Review of nanobody variants against a histidine-containing phosphotransfer protein

The target is a histidine-containing phosphotransfer protein from the malvid group of plants, and the sequence used may cover only one domain of it. The site is a mostly helical surface with a short stretch of loop, where hydrophobic side chains lie among polar and acidic ones.

Target sequence: MESKHVHEQIAAMRQSFFNEEVLNENFSQLEQLEGKDNPNFVEEVFTMYLRDSIAFLETIEEAMKTIPIDSTKMDSILHQLKGSSASVGANKVLKEVNKTRQVLGKGNLERTKASILELRKEYDNFKAKLEPYFQI

Starting nanobody sequence: EVQLVESGGRLVRTGGSLRLSCAASGSLSSVLFLGWFRQAPGKEREVVALIFPYGTMPWHADFVKGRFTISRDNAKNTVYLQMNSLKPEDTAVYYCAAFVATELAYYWGQGTQVTVSS

In silico complex, binder last:
Amino acid sequence: MESKHVHEQIAAMRQSFFNEEVLNENFSQLEQLEGKDNPNFVEEVFTMYLRDSIAFLETIEEAMKTIPIDSTKMDSILHQLKGSSASVGANKVLKEVNKTRQVLGKGNLERTKASILELRKEYDNFKAKLEPYFQI
Amino acid sequence: EVQLVESGGRLVRTGGSLRLSCAASGSLSSVLFLGWFRQAPGKEREVVALIFPYGTMPWHADFVKGRFTISRDNAKNTVYLQMNSLKPEDTAVYYCAAFVATELAYYWGQGTQVTVSS
């Protein structure tokens, strides 16, 4: 009875992530690799993703302090974050990464700063939603 | 559109080492991750290690941590599996795999046999 309630809560949280487009179907592909011999696979991959992503974001935020901006270096880091976000199905983070790359490519410094702030906010929101899901 | 060719599988003694290679070619821009899987006789295929093309540290299954290491040579588009301290239970057909997001599909190599004798 308690186990059934917990499973229903987990399923509802998971469904909300898809309904809100926080996650996409690439996440489901990771879930298919989880089995009896690697029962924490998805959680382990997400822990690695969150750790890598904050390191990328900190590097991008530090690079914005230098004038002129090294847009090639910044785009290279954003490209890595795009790939890792796609790999785990972090859909809203992926959308913000793509937006930031587009704005950076146009050369508008103020819009780029604003877009990086929104990207960080979306990462923070993603982490806040997904960490409780894996704690249940 | 993705072709994967494994090599390096052979017979080795317990405690030995072996390096598997996977040459990847074709439309690699949409590959989200590459990895090694294995299938022992009478068992389901299981993931051994994954490497993510951008930014993410490699992932290794608990049953191989400290013994196997996945790595990538970007210039050669080749993924490796360094296998140390081999045990008889590591005997399996090892498959290289790529997950392609645009197709929501895995591409598989033909497999390479690793046999660990006592």
């Amino acid at each position: 009875m308690e186990s059934k309630h917990v499973h229903e809560q987990i399923a509802a949280m998971r469904q909300s992530f898809f309904n809100e487009e926080v996650l996409n179907e690439n996440f489901s592909q990771l879930e298919q690799l989880e089995g009896k011999d690697n029962p924490n696979f998805v959680e382990e991959v997400f822990t690695m993703y969150l750790r890598d992503s904050i390191a990328f974001l900190e590097t991008i935020e530090e690079a914005m302090k230098t004038i002129p901006i090294d847009s090639t270096k910044m785009d290279s880091i954003l490209h890595q974050l795009k790939g890792s976000s796609a790999s785990v199905g972090a859909n809203k983070v992926l959308k913000e990464v793509n937006k930031t790359r587009q704005v950076l490519g146009k050369g508008n410094l103020e819009r780029t700063k604003a877009s990086i702030l929104e990207l960080r906010k979306e990462y923070d929101n993603f982490k806040a939603k997904l960490e409780p899901y894996f704690q249940i | 559109e993705v072709q994967l060719v494994e090599s390096g599988g052979r017979l080795v003694r317990t405690g030995g080492s072996l390096r598997l290679s996977c040459a990847a070619s074709g439309s690699l821009s949409s590959v989200l991750f590459l990895g090694w899987f294995r299938q022992a006789p009478g068992k389901e295929r299981e993931v051994v290690a994954l490497i993510f093309p951008y930014g993410t540290m490699p992932w290794h299954a608990d049953f191989v941590k400290g013994r196997f290491t996945i790595s990538r040579d970007n210039a050669k588009n080749t993924v490796y599996l360094q296998m140390n301290s081999l045990k008889p239970e590591d005997t399996a057909v090892y498959y290289c795999a790529a997950f392609v997001a645009t197709e929501l599909a895995y591409y598989w190599g033909q497999g390479t046999q690793v046999t660990v004798s006592s």

Residues are numbered sequentially along each chain, not by an antibody scheme. However plausible they look, the structures and binding effects here are all computed, not measured. Each candidate is made from and compared with the reference, the best design so far, which at first is the starting nanobody.

The first candidate, T56S+L104E, is predicted to be harmful. In the binder's CDR2, T56 only grazes target D52, while serine hydrogen-bonds to it through both backbone and side chain. In CDR3, L104 rests against target E25, and the glutamate that replaces it finds no lasting partner. Repulsion between the acidic side chains is a reasonable explanation, though this pair alone cannot assign the blame. Neither change is kept.

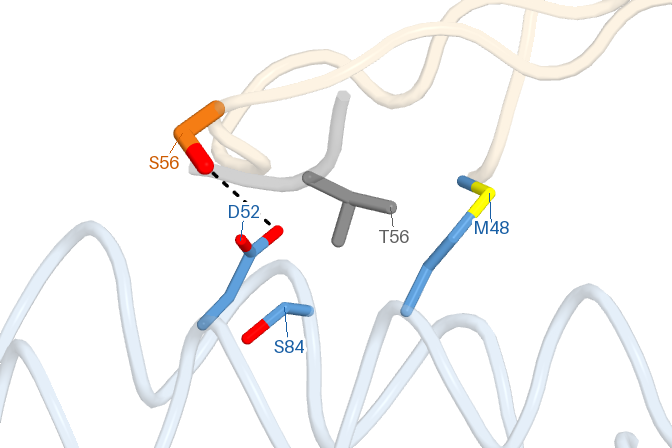
T56S near target M48, D52 and S84, with the old side chain in gray, the new one in orange and the target's residues in blue. These views use one predicted model apiece and draw its polar contacts as dashes; some don't hold up in repeat predictions, and the text doesn't count them.

L32F+G55Y is also predicted to be harmful. The binder's CDR1 leucine lies against target N26, A86 and S87, with a backbone hydrogen bond to S87. Phenylalanine touches L30 and S87 and lacks that bond. In CDR2, a glycine that hardly reaches target Q80 becomes a tyrosine that meets M48, Y49 and S84 and bonds to the S84 backbone. The nanobody shifts, so that binder F52 leaves target S87 and binder Y54 leaves target H79, each finding other partners. The added bulk may force a poorer fit despite the new contacts, and the reference stands.

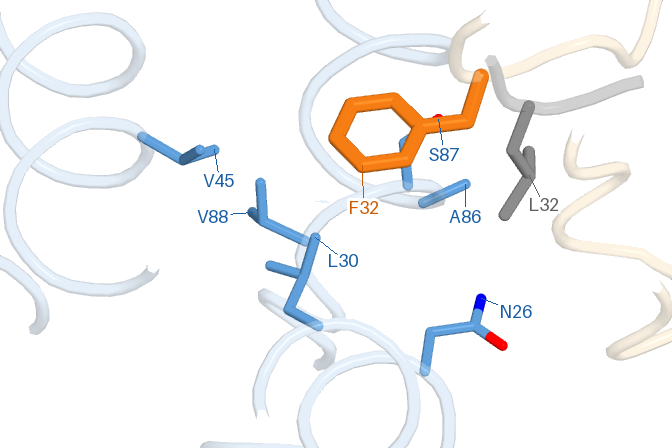
L32F with target N26, L30, V45, A86, S87 and V88.

For L104N, the predicted effect is harmful. The binder's leucine had leaned on target E25, but the variant cannot be placed on the target reliably, so what the asparagine does is unknown. The leucine stays.

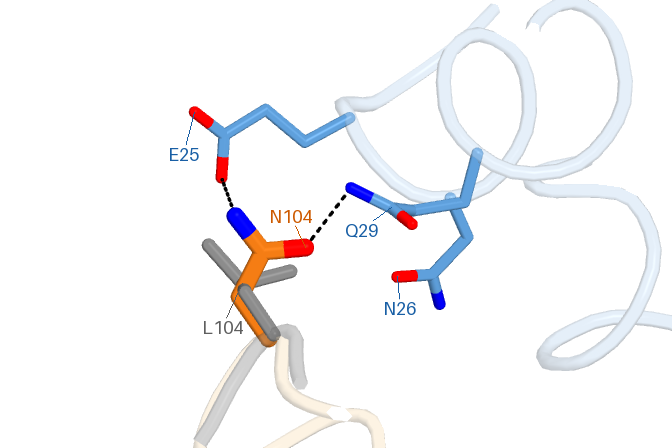
L104N beside target E25, N26 and Q29.

L50D is predicted to be very harmful. In the reference this CDR2 leucine sits against the ring of target F41, whereas the variant yields no trustworthy complex. Aspartate is costly to strip of water and offers an aromatic ring little nonpolar surface, which probably accounts for the loss. The change is dropped.

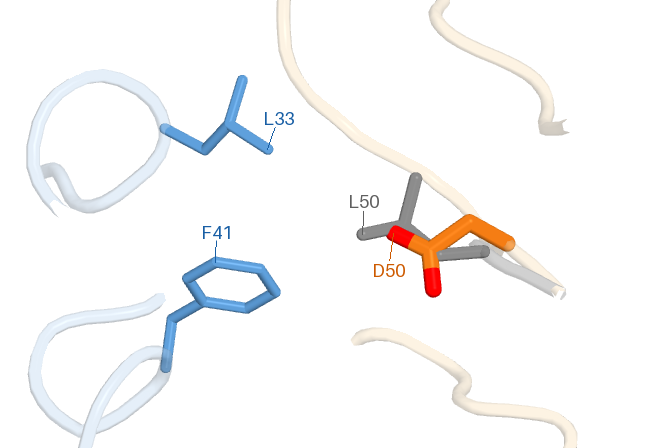
L50D laid onto the reference pose, with target L33 and F41.

On its own, T56S is predicted to be harmless, with no real gain. Serine again turns a glancing contact with target D52 into backbone and side-chain hydrogen bonds, but these bring no evident benefit, and threonine remains. The result points to L104E as the likely source of harm in the first candidate.

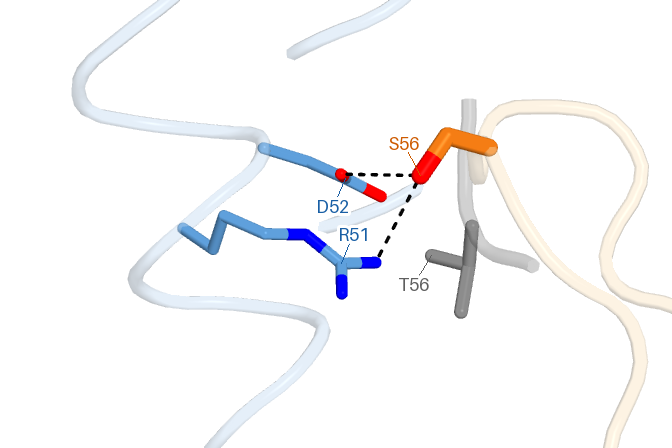
T56S near target R51 and D52, with the old binder laid onto the new pose.

The pair M57L+F99L is likewise predicted to be harmless. Binder position 57, in CDR2, trades its packing against target M48 for a backbone hydrogen bond to target D52. Position 99, in CDR3, touches target Q29 with either side chain. The changes may each be neutral or may offset one another, and neither is carried forward.

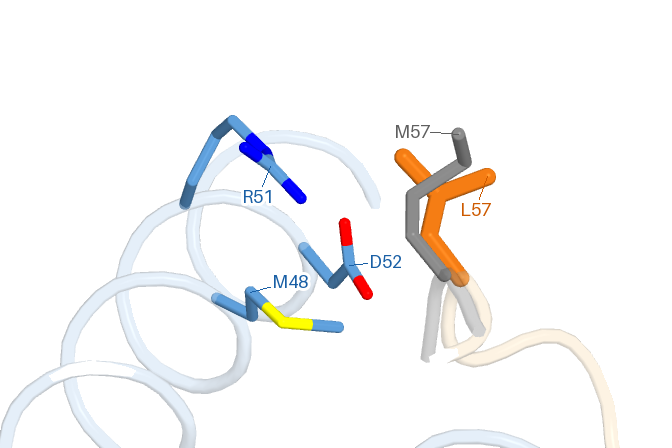
M57L with target M48, R51 and D52.

P53L is predicted to be helpful and becomes part of the reference. Neither proline nor leucine at this CDR2 position stays in contact with the target, and binder L32 actually loses its contact with target N26 and its backbone bond to target S87. The contacts therefore do not explain the gain. Removing proline's restraint on the backbone might let the loop settle more comfortably.

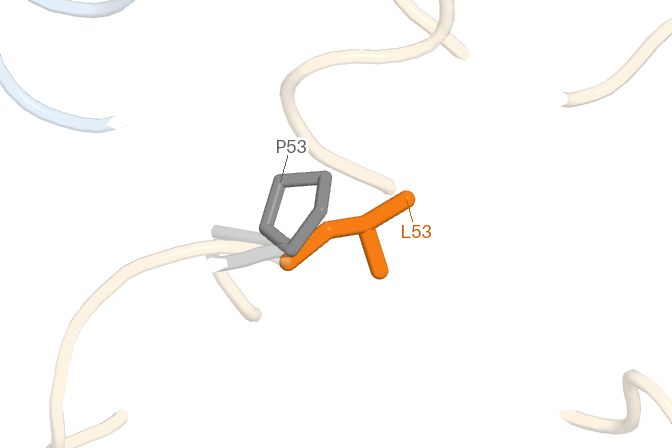
P53L, with no target residue close enough to be drawn.

With T56K+F99L, the prediction is very harmful. In the current reference, binder T56 hydrogen-bonds to target D52 and binder F99 lies against target Q29, but the variant has no dependable placement. Lysine might seem a natural partner for aspartate, yet it is much longer than threonine or serine and may not fit. The earlier tolerance of F99L makes T56K the stronger suspect, although neither change is isolated. Both are discarded.

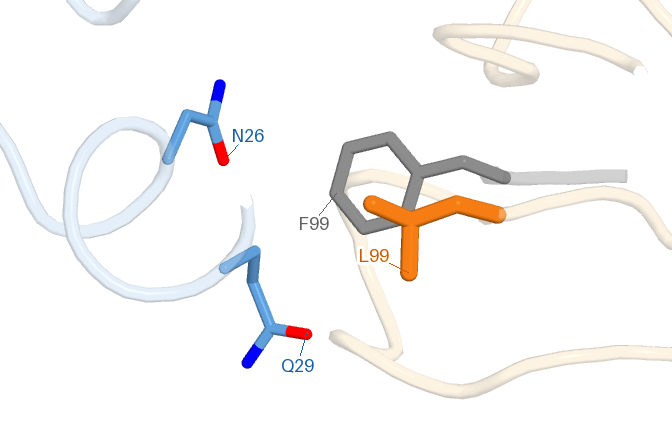
F99L beside target N26 and Q29.

F99Y is predicted to be helpful. Tyrosine preserves the contact with target Q29 and also reaches target N26, both packing against it and forming a hydrogen bond. Nearby, binder L104 gains contact with target Q29. A ring carrying a hydroxyl seems well matched to these amide side chains, since it supplies a flat surface and a polar partner together. The change is carried forward.

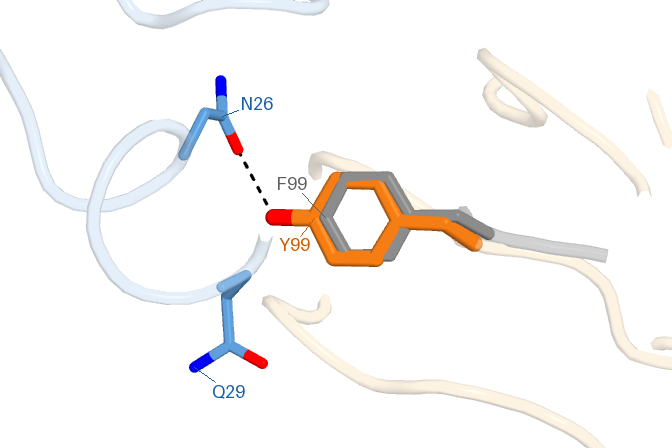
F99Y with target N26 and Q29.

Next comes A101G, which is also predicted to be helpful and is kept. This CDR3 position only brushes target N26, before and after. Elsewhere, binder T56 settles against target D52, while binder Y106 loses its contact with target L33 and its hydrogen bond to the backbone of target Q29. These mixed shifts give no clear cause, though glycine's backbone freedom could suit the loop.

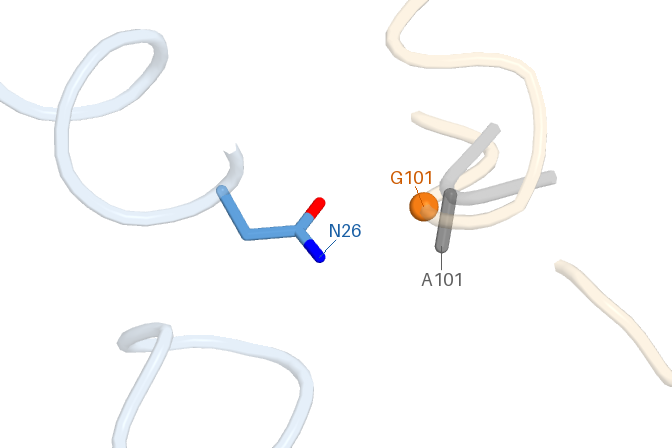
A101G near target N26.

W59N is predicted to be severely harmful. The binder's CDR2 tryptophan spans target N38 and F41, where loop meets helix, and hydrogen-bonds to target E44. With asparagine, the nanobody's position on the target is uncertain. Asparagine can donate a hydrogen bond, but it presumably lacks the reach and broad face needed here. Tryptophan is retained.

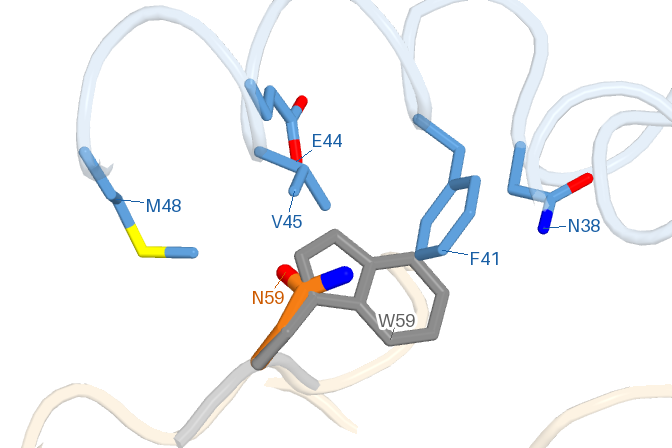
W59N laid onto the reference pose, with target N38, F41, E44, V45 and M48.

The prediction for L32Q is harmful. Glutamine touches target A86 and S87 just as leucine does, so no lost partner accounts for the result. A polar amide may simply be less favorable than a hydrocarbon side chain when pressed against these small residues. The reference keeps leucine.

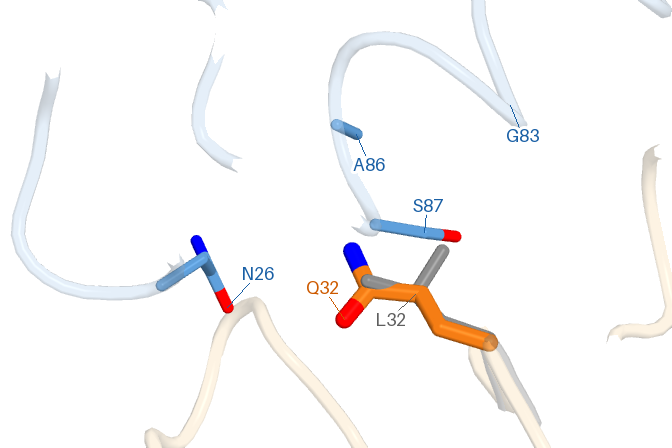
L32Q with target N26, G83, A86 and S87.

Together, F33Y+P58K are predicted to be helpful, and both enter the reference. In CDR1, tyrosine holds the contact with target L30 but gives up the one with L33. In CDR2, position 58 scarcely meets target M48 as either proline or lysine. The gains appear at other positions: binder M57 reaches target Y49, binder W59 lies against target E44, and the binder's framework K65 forms a salt bridge with that same glutamate. This suggests a small rearrangement around CDR2, but the benefit cannot be assigned to either change alone.

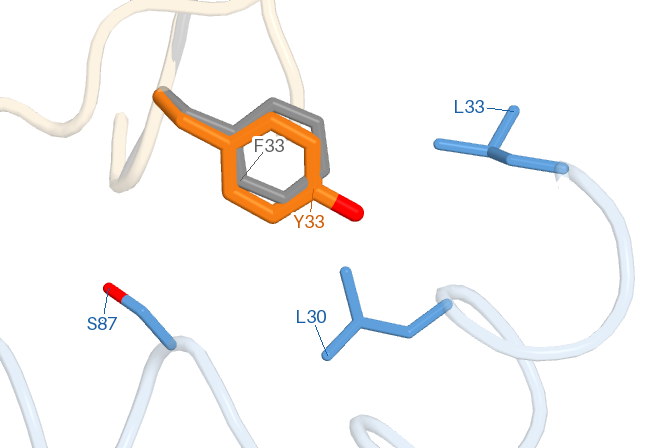
F33Y with target L30, L33 and S87.

Made on this reference, L104N is predicted to be harmless. The binder's leucine now touches target E25 and N26, and asparagine keeps the E25 contact while hydrogen-bonding to N26. That bond may make up for the lost nonpolar surface. Because the same change is predicted to be harmful in the starting nanobody, tolerance here appears to depend on the rest of the binder. With nothing gained, leucine stays.

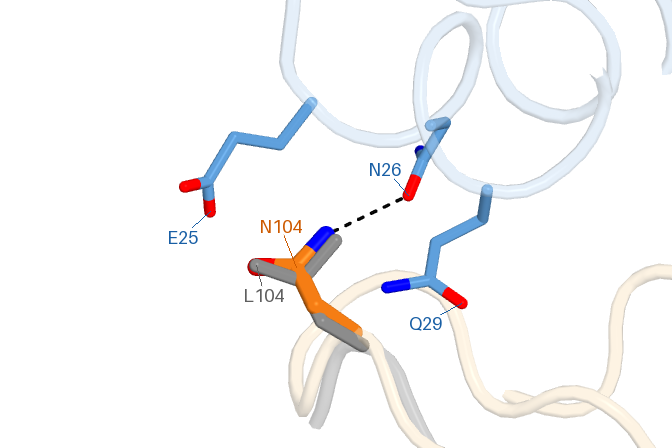
L104N with target E25, N26 and Q29.

Y54L is predicted to be harmful. The CDR2 tyrosine lies along a target helix, covering H79, Q80, G83 and S84, of which leucine retains only H79 and G83. The backbone hydrogen bonds from binder G55 to target Q80 and from binder T56 to target D52 also disappear. Binder M57 picks up target S84, and binder W59 moves its packing from target E44 to M48, apparently without making up the difference. The flat ring probably fits over the small helix residues and steadies the neighboring loop. The change is not kept.

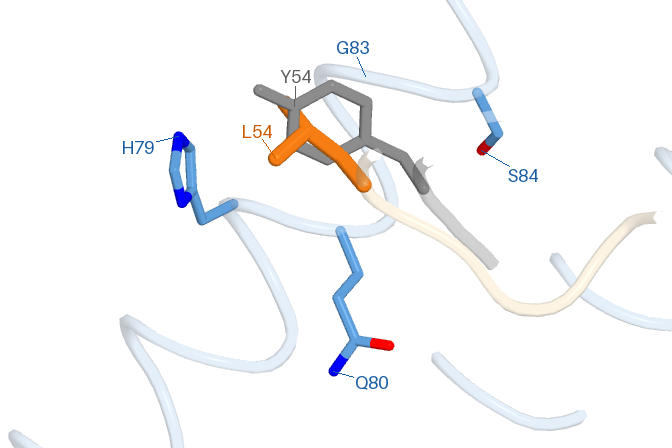
Y54L against target H79, Q80, G83 and S84.

For W59Q, the predicted effect is very harmful. Tryptophan's packing against target N38, F41 and E44 is lost along with its hydrogen bond to E44, and glutamine bonds instead to the backbone of target L33. The disturbance spreads: binder Y33 slips from target L30 to L33, and binder G55 and T56 lose their backbone bonds to the target. As with asparagine, an amide seems unable to stand in for the large aromatic ring, and the reference is unchanged.

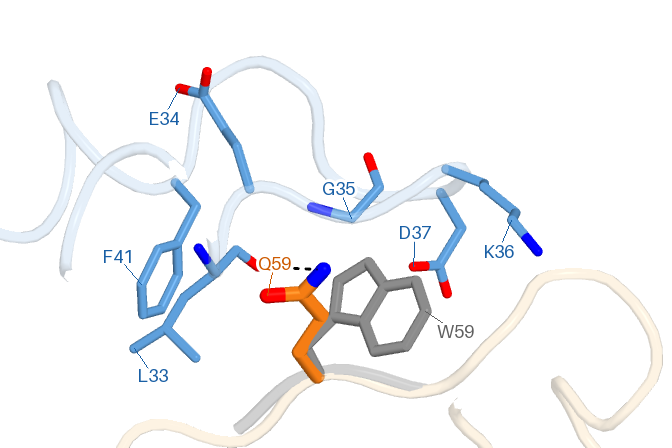
W59Q near target L33, D37 and F41, with the old binder laid onto the new pose.

The best design overall carries F33Y+P53L+P58K+F99Y+A101G. It is predicted to be far better than the starting nanobody, and its interface is modelled with confidence.

Final nanobody sequence: EVQLVESGGRLVRTGGSLRLSCAASGSLSSVLYLGWFRQAPGKEREVVALIFLYGTMKWHADFVKGRFTISRDNAKNTVYLQMNSLKPEDTAVYYCAAYVGTELAYYWGQGTQVTVSS

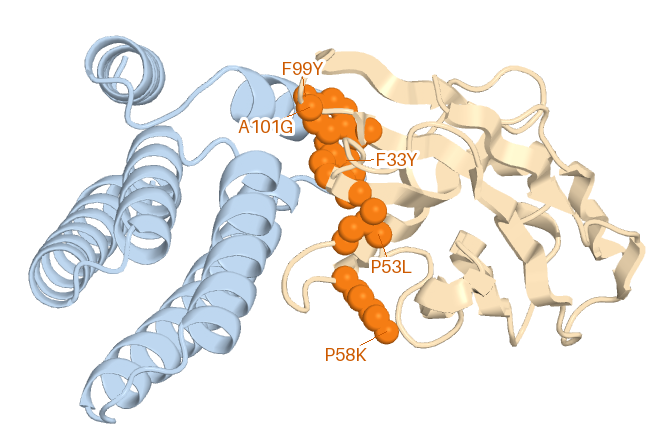
The whole final complex, with the target in pale blue, the binder in pale orange and the side chains that differ from the start as orange spheres.

The predictions favor a binder whose CDR2 carries the interface with hydrophobic and aromatic side chains. They call for leucine at 50 against target F41, tryptophan at 59 across target N38, F41 and E44, and tyrosine at 54 along the target helix from H79 to S84. A small hydroxyl-bearing residue at binder position 56 suits target D52. In the other loops, they favor leucine at 32 beside target A86 and S87, and tyrosine at 99 against target N26 and Q29. They also favor binder L53 and G101, which have little or no direct contact, and binder Y33 and K58 taken as a pair.

The predictions weigh most heavily against an acid at binder position 50, an amide side chain at 59, and the combination T56K+F99L. They also disfavor leucine at 54, glutamine at 32, and large rings added at 32 and 55 together. At binder position 104, leucine is the safest predicted choice: asparagine is tolerated only in the later background, and a negative charge beside target E25 is probably best avoided.